# Mutating a minibinder against glutathione S-transferase GstA

The target was glutathione S-transferase GstA from Enterobacteriaceae.

Target sequence: MASRIASCWPPTGSIARYKTLEWMNYIATELHKGFTPLFRPDTPEEYKPTVRALLEKKLQYVNESLKDDQWICGPRFTIADAYLFTVLRWARAVKLNMEGLSHIDAYMQRMAERPAVAAALEAEGLK

Starting minibinder: EAEDPFKQPMRLLVAILAEDDEENEEGERFMEENEDRLDDPKVVLEFLLEMLRKAEEKEEEEQ

All structures and rankings here were computed, and none was checked by experiment.

## Q8V/P9L/V44I

In the binder's first helix, Gln8 touched target Leu126 and Pro9 touched target Trp90; in its third, Val44 met target His32 and Tyr83. The calculation strongly favored this candidate, which became the parent sequence.

Leu9 reached target Thr86 and Val87 as well as Trp90, Ile44 kept the same partners, and Val8 made no lasting contact. Leucine probably filled this largely nonpolar patch better and suited the helix, though no mutation was tested alone.

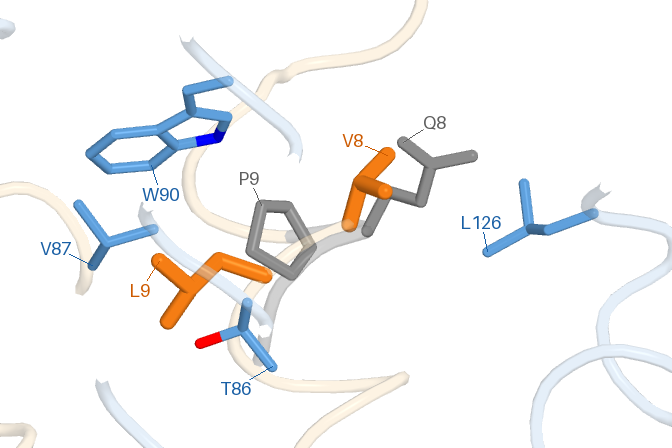
P9L and Q8V near target Thr86, Val87, Trp90 and Leu126, with old side chains gray, new ones orange and target residues blue. Each close-up shows one of several predicted models, with close polar atoms joined by dashes; only those that persist from model to model count as bonds in the text.

## A15I/L38F/R53D

Binder Ala15 rested on target Ala120, loop residue Leu38 grazed target His32, and Arg53 had no stable target partner. Predicted affinity was essentially unchanged, so the parent stayed.

Ile15 still met only Ala120, Phe38 made a backbone hydrogen bond to His32, and Asp53 remained uninvolved. Small gains and losses elsewhere may have canceled.

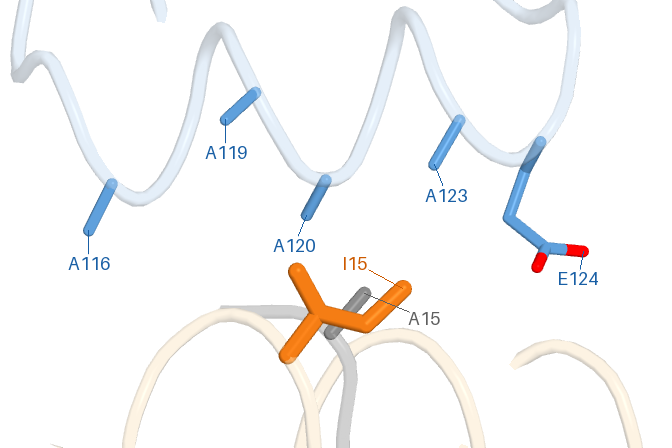
A15I near target Ala120 and Glu124.

## A18R/P41N/E56L

The backbone of binder Ala18 hydrogen-bonded to target Arg4, Pro41 lay against target Ala28 and His32, and Glu56 engaged target Trp9 and Arg17. This candidate ranked far lower.

No reliable binding arrangement emerged. Placing arginine beside Arg4, losing a rigid proline or removing the salt bridge to Arg17 could each have contributed.

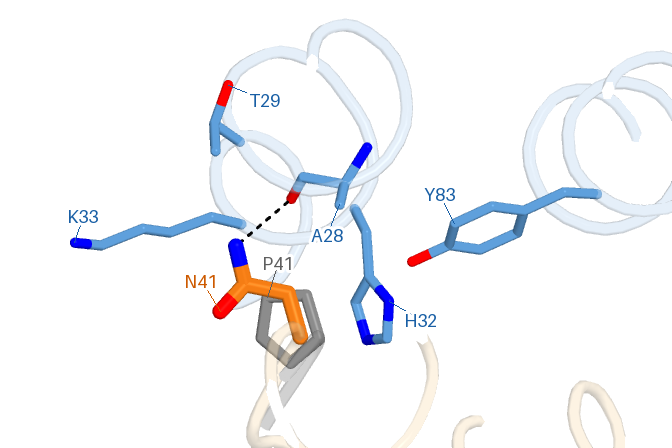
P41N near target Ala28, His32 and Lys33.

## L17V/E23Q/E59S

Binder Leu17 contacted target Ile5, Ile79 and Ala82, Glu59 touched target Ala6, and Glu23 lacked a target partner. The ranking hardly moved, and the parent was retained.

The shorter Val17 kept only Ile79, Gln23 brushed Ile5, and Ser59 lost contact, suggesting that the lost packing mattered little.

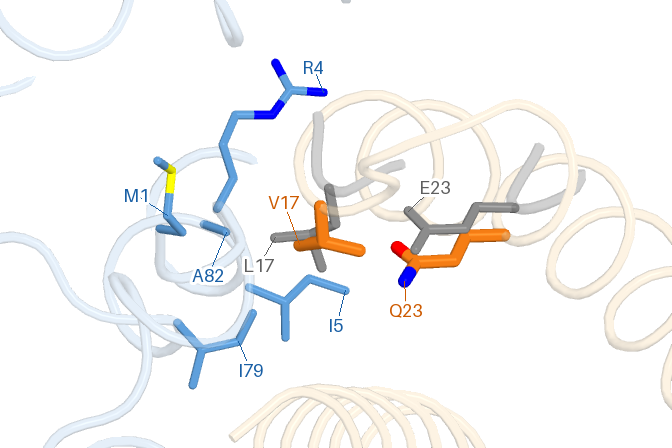
L17V and E23Q near target Ile5, Ile79 and Ala82.

## F6Y/L9F/E56F

Binder Phe6 nestled against target Thr36, Phe39 and Trp90, Leu9 covered target Thr86, Val87 and Trp90, and Glu56 engaged target Trp9 and Arg17. Predicted affinity was lower.

Tyr6 hydrogen-bonded to Thr36, and Phe9 traded Val87 for target His32 and Tyr83. Phe56 could not keep the salt bridge, and binder Pro5 stopped packing against Trp90; these losses may have outweighed the additions.

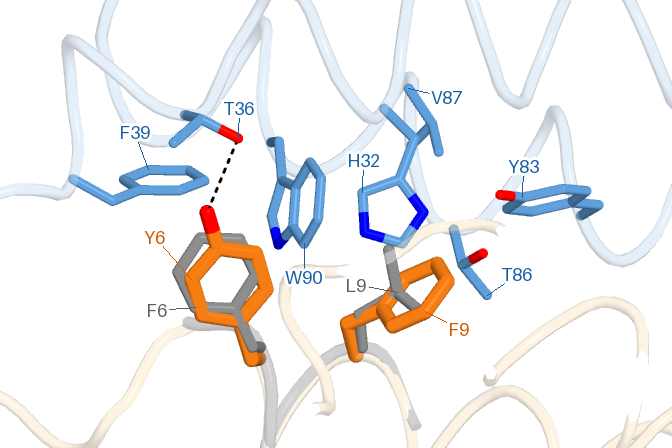
L9F and F6Y near target Thr36, Phe39, Tyr83 and Trp90.

## L9V/A18L/E19M

Besides Leu9, this candidate altered the binder's loop residues Ala18 and Glu19, both hydrogen-bonded to target Arg4. It was strongly disfavored by the calculation.

Val9 fell short of target Val87, and binder Pro5 lost its hold on target Trp90. Leu18 and Met19 touched target Ile5 and Arg4, respectively, without the original hydrogen bonds. Both regions plausibly suffered.

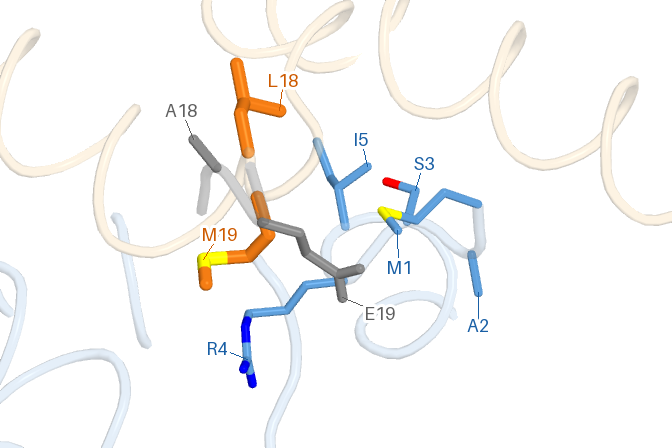
E19M and A18L near target Ser3, Arg4 and Ile5.

## A15W/D20I/P41T

Binder Ala15 faced target Ala120, Pro41 met target Ala28 and His32, and Asp20 had no regular target contact. Predicted affinity fell sharply.

Yet Trp15 spread to target Ala123 and Glu124, Ile20 reached target Arg4, Ile5, Cys8 and Phe77, and Thr41 kept proline's partners. The added bulk may have displaced the binder's loop, where Glu19 lost its hydrogen bond to Arg4.

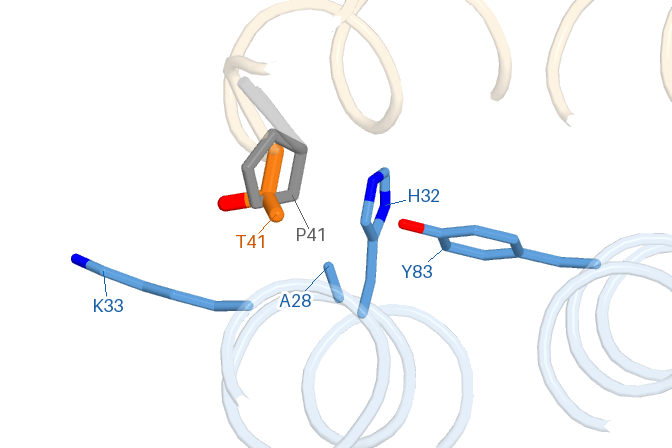
P41T near target Ala28, His32 and Lys33.

## F47Y/L49K/R53D

Phe47, Leu49 and Arg53, in the binder's third helix, made no sustained contact with the target. The candidate ranked higher and became the new parent sequence.

The replacements stayed off the interface too. Binder Glu62 gained a hydrogen bond to the backbone of target Met1, while some packing elsewhere disappeared. The contacts did not explain the improvement, though more polar side chains may have suited this helix.

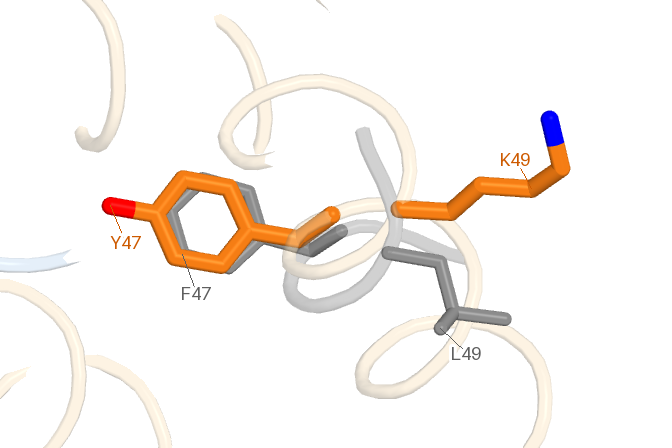
L49K and F47Y, with no target residue close enough to draw.

## P5I/R11K/I44T

Binder Pro5 sat against target Phe39 and Trp90, its backbone hydrogen-bonded to the latter. Arg11 formed a salt bridge with target Glu124, and Ile44 touched target Tyr83. The calculation placed this candidate far below the parent.

Lys11 preserved the salt bridge and Thr44 still met Tyr83. Ile5 kept both aromatic neighbors but lost the hydrogen bond, so proline's backbone geometry may matter.

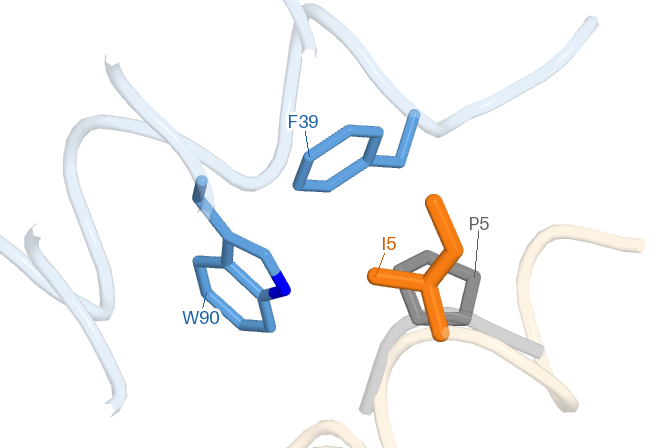
P5I beside target Phe39 and Trp90.

## K7A/E28M/L38F

Binder Lys7, Glu28 and Leu38, in the first helix, second helix and a loop, had no persistent target partners. The mutations were disfavored by the calculation.

Phe38 added a backbone hydrogen bond to target His32, while Ala7 and Met28 stayed clear. The contacts offered no evident cause for the decline.

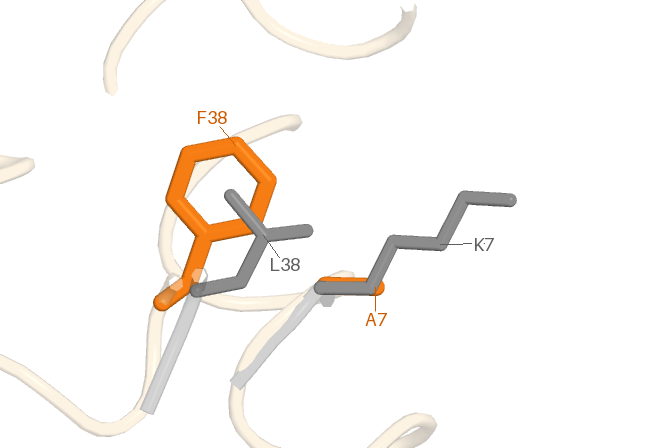
L38F and K7A, with no target residue within drawing range.

## P5S/V8D/I44L

Binder Pro5 engaged target Phe39 and Trp90, Ile44 leaned on target Tyr83, and Val8 had no firm contact. Predicted affinity was much lower.

Leu44 retained Tyr83 and Asp8 found no partner, but Ser5 lost Trp90 entirely. As with isoleucine, replacing proline coincided with losing the hydrogen bond, a plausible shared cause.

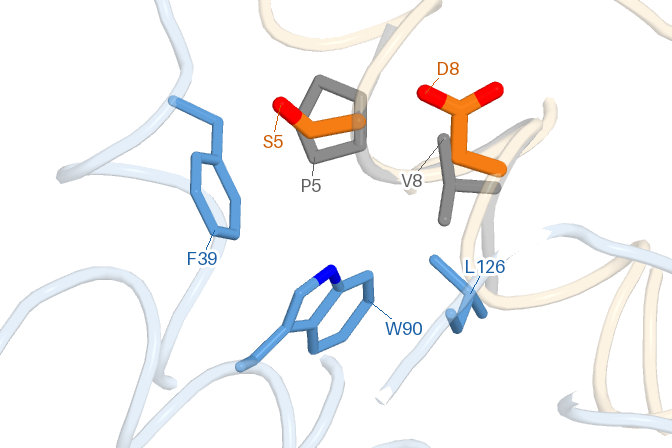
P5S and V8D near target Phe39, Trp90 and Leu126.

## V8F/A18Y/D39Q

Binder Val8 was free of the target, while the backbones of Ala18 and Asp39 hydrogen-bonded to target Arg4 and His32, respectively. This combination ranked much lower.

Both bonds survived, and Tyr18 added target Ile5. Phe8 reached target Leu126 as binder Leu12 lost it, suggesting competition for space. Binder Glu19 and Glu62 also lost their hydrogen bonds to the target's backbone.

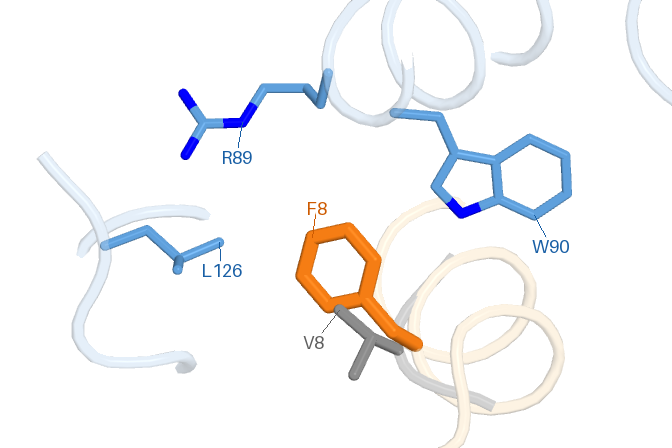
V8F near target Arg89, Trp90 and Leu126.

## L48M/A55W/E62G

Along the binder's third helix, Leu48 skimmed target Ile5 and Met24, Ala55 skimmed target Ser3 and Ala6, and Glu62 hydrogen-bonded to target Met1. The calculation showed no real preference, leaving the parent in place.

Met48 settled against target Met24 and Tyr83, and Trp55 against target Arg4, Ile5 and Cys8. Hydrogen bonds lost at binder positions 18, 19 and 62 may have offset this packing.

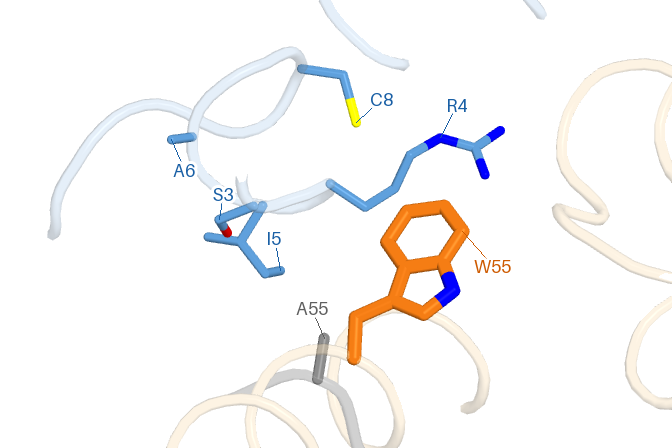
A55W near target Arg4, Ile5 and Cys8.

## L9F/L13Y/I44L

Binder Leu9 covered target Thr86, Val87 and Trp90, Leu13 touched target Ala82, and Ile44 met target Tyr83. The candidate ranked lower.

Phe9 added target His32 and Tyr83, Tyr13 hydrogen-bonded to the backbone of target Ile79, and Leu44 kept its partner. Binder Pro5 again lost its packing on Trp90, hinting that phenylalanine crowded this patch.

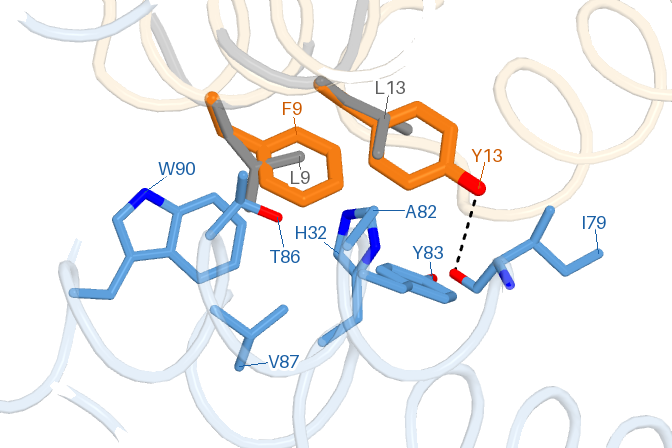
L9F and L13Y near target Ile79, Ala82, Tyr83 and Trp90.

## L9F/D39E/L48N

Here the Leu9 mutation accompanied changes to binder Asp39, bonded through its backbone to target His32, and Leu48, loosely touching target Ile5 and Met24. Predicted affinity dropped steeply.

Glu39 gained a salt bridge with target Arg40, but Phe9 once more coincided with Pro5 slipping off target Trp90. Polar Asn48 met nonpolar target Ile79, and binder Leu52 lost target Ile5 and Trp9, possibly deepening the decline.

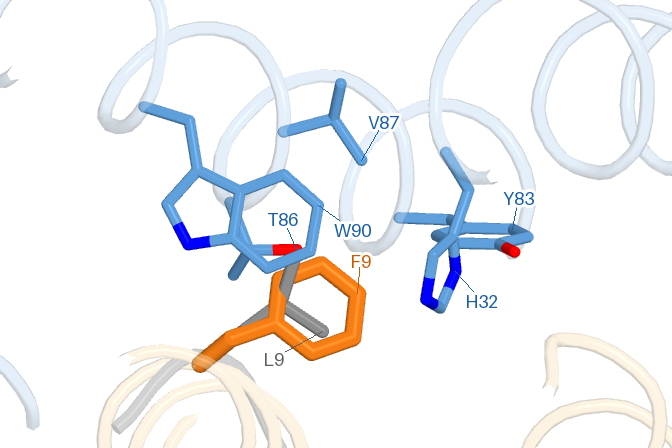
L9F near target His32, Tyr83, Thr86, Val87 and Trp90.

## E3K/L9N/K49Q

Binder Glu3 and Lys49 lay off the interface, whereas Leu9 contacted target Thr86, Val87 and Trp90. The calculation disfavored this candidate.

Lys3 and Gln49 remained uninvolved. Asn9 hydrogen-bonded to Thr86 but lost Val87; an amide was probably a poor substitute for leucine on this greasy surface.

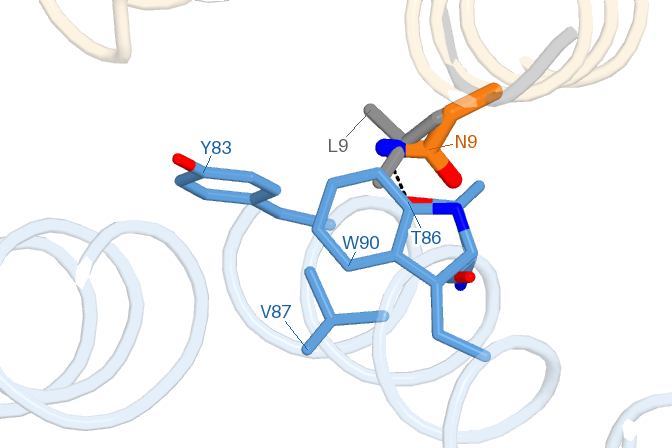
L9N near target Thr86, Val87 and Trp90.

## L12M/I16N/E19Y

Binder Leu12 fitted among target Thr86, Ala120, Leu121 and Leu126, Ile16 met target Phe85, Val117 and Ala120, and Glu19 hydrogen-bonded to the backbone of target Arg4. This candidate ranked far below the parent.

The modelled complex was too uncertain to assign contacts. Polar asparagine in a hydrophobic site was a likely contributor, although the other mutations could have shared responsibility.

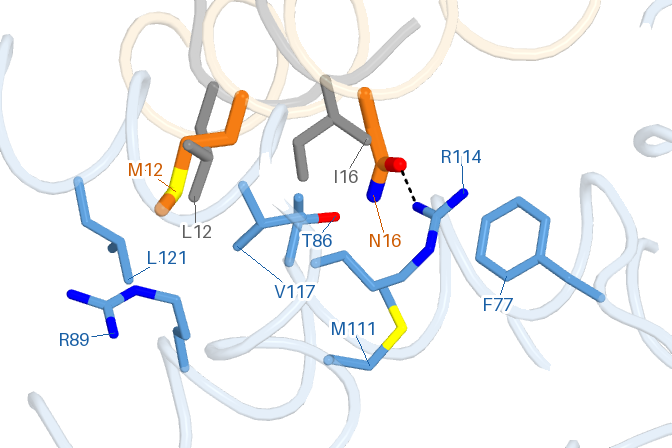
L12M and I16N near target Thr86, Val117 and Leu121.

## What the predictions favored

The best design carried Q8V/P9L/V44I and F47Y/L49K/R53D. It ranked far higher than the start, with a confidently predicted interface.

Final sequence: EAEDPFKVLMRLLVAILAEDDEENEEGERFMEENEDRLDDPKVILEYLKEMLDKAEEKEEEEQ

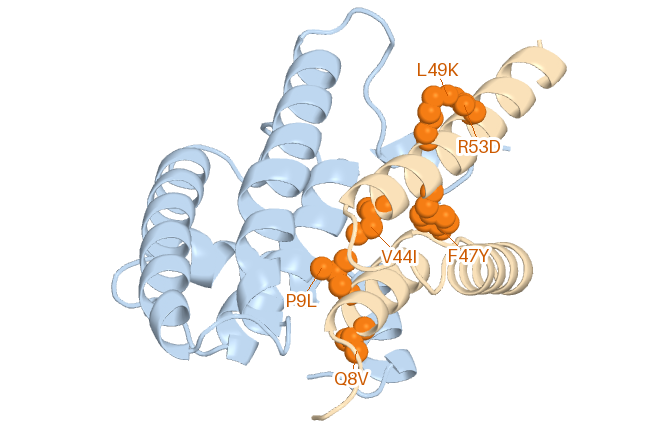
The final complex, with the target pale blue, the binder pale orange and mutated side chains as orange spheres.

The predictions favored a mostly hydrophobic face on the binder's first helix: Pro5 and aromatic Phe6 against target Phe39 and Trp90, leucine at position 9 over target Thr86, Val87 and Trp90, and aliphatic Leu12 and Ile16 against the surface around target Phe85, Ala120 and Leu121. The binder's third helix added nonpolar support, with Pro41 at target His32, Ile44 at target Tyr83, and Met51 and Leu52 at target Ile5.

Polar contacts bordered this core: a positive residue at binder position 11 for target Glu124, and hydrogen bonds from the binder's Ala18 and Glu19 to target Arg4.

Since mutations came in groups, the cautions remained inferences. The calculations argued against replacing binder Pro5 or Pro41, enlarging Ala18, putting smaller, aromatic or polar residues at position 9, and introducing asparagine at position 16 or 48. Extra contacts from bulky side chains did not by themselves raise predicted affinity.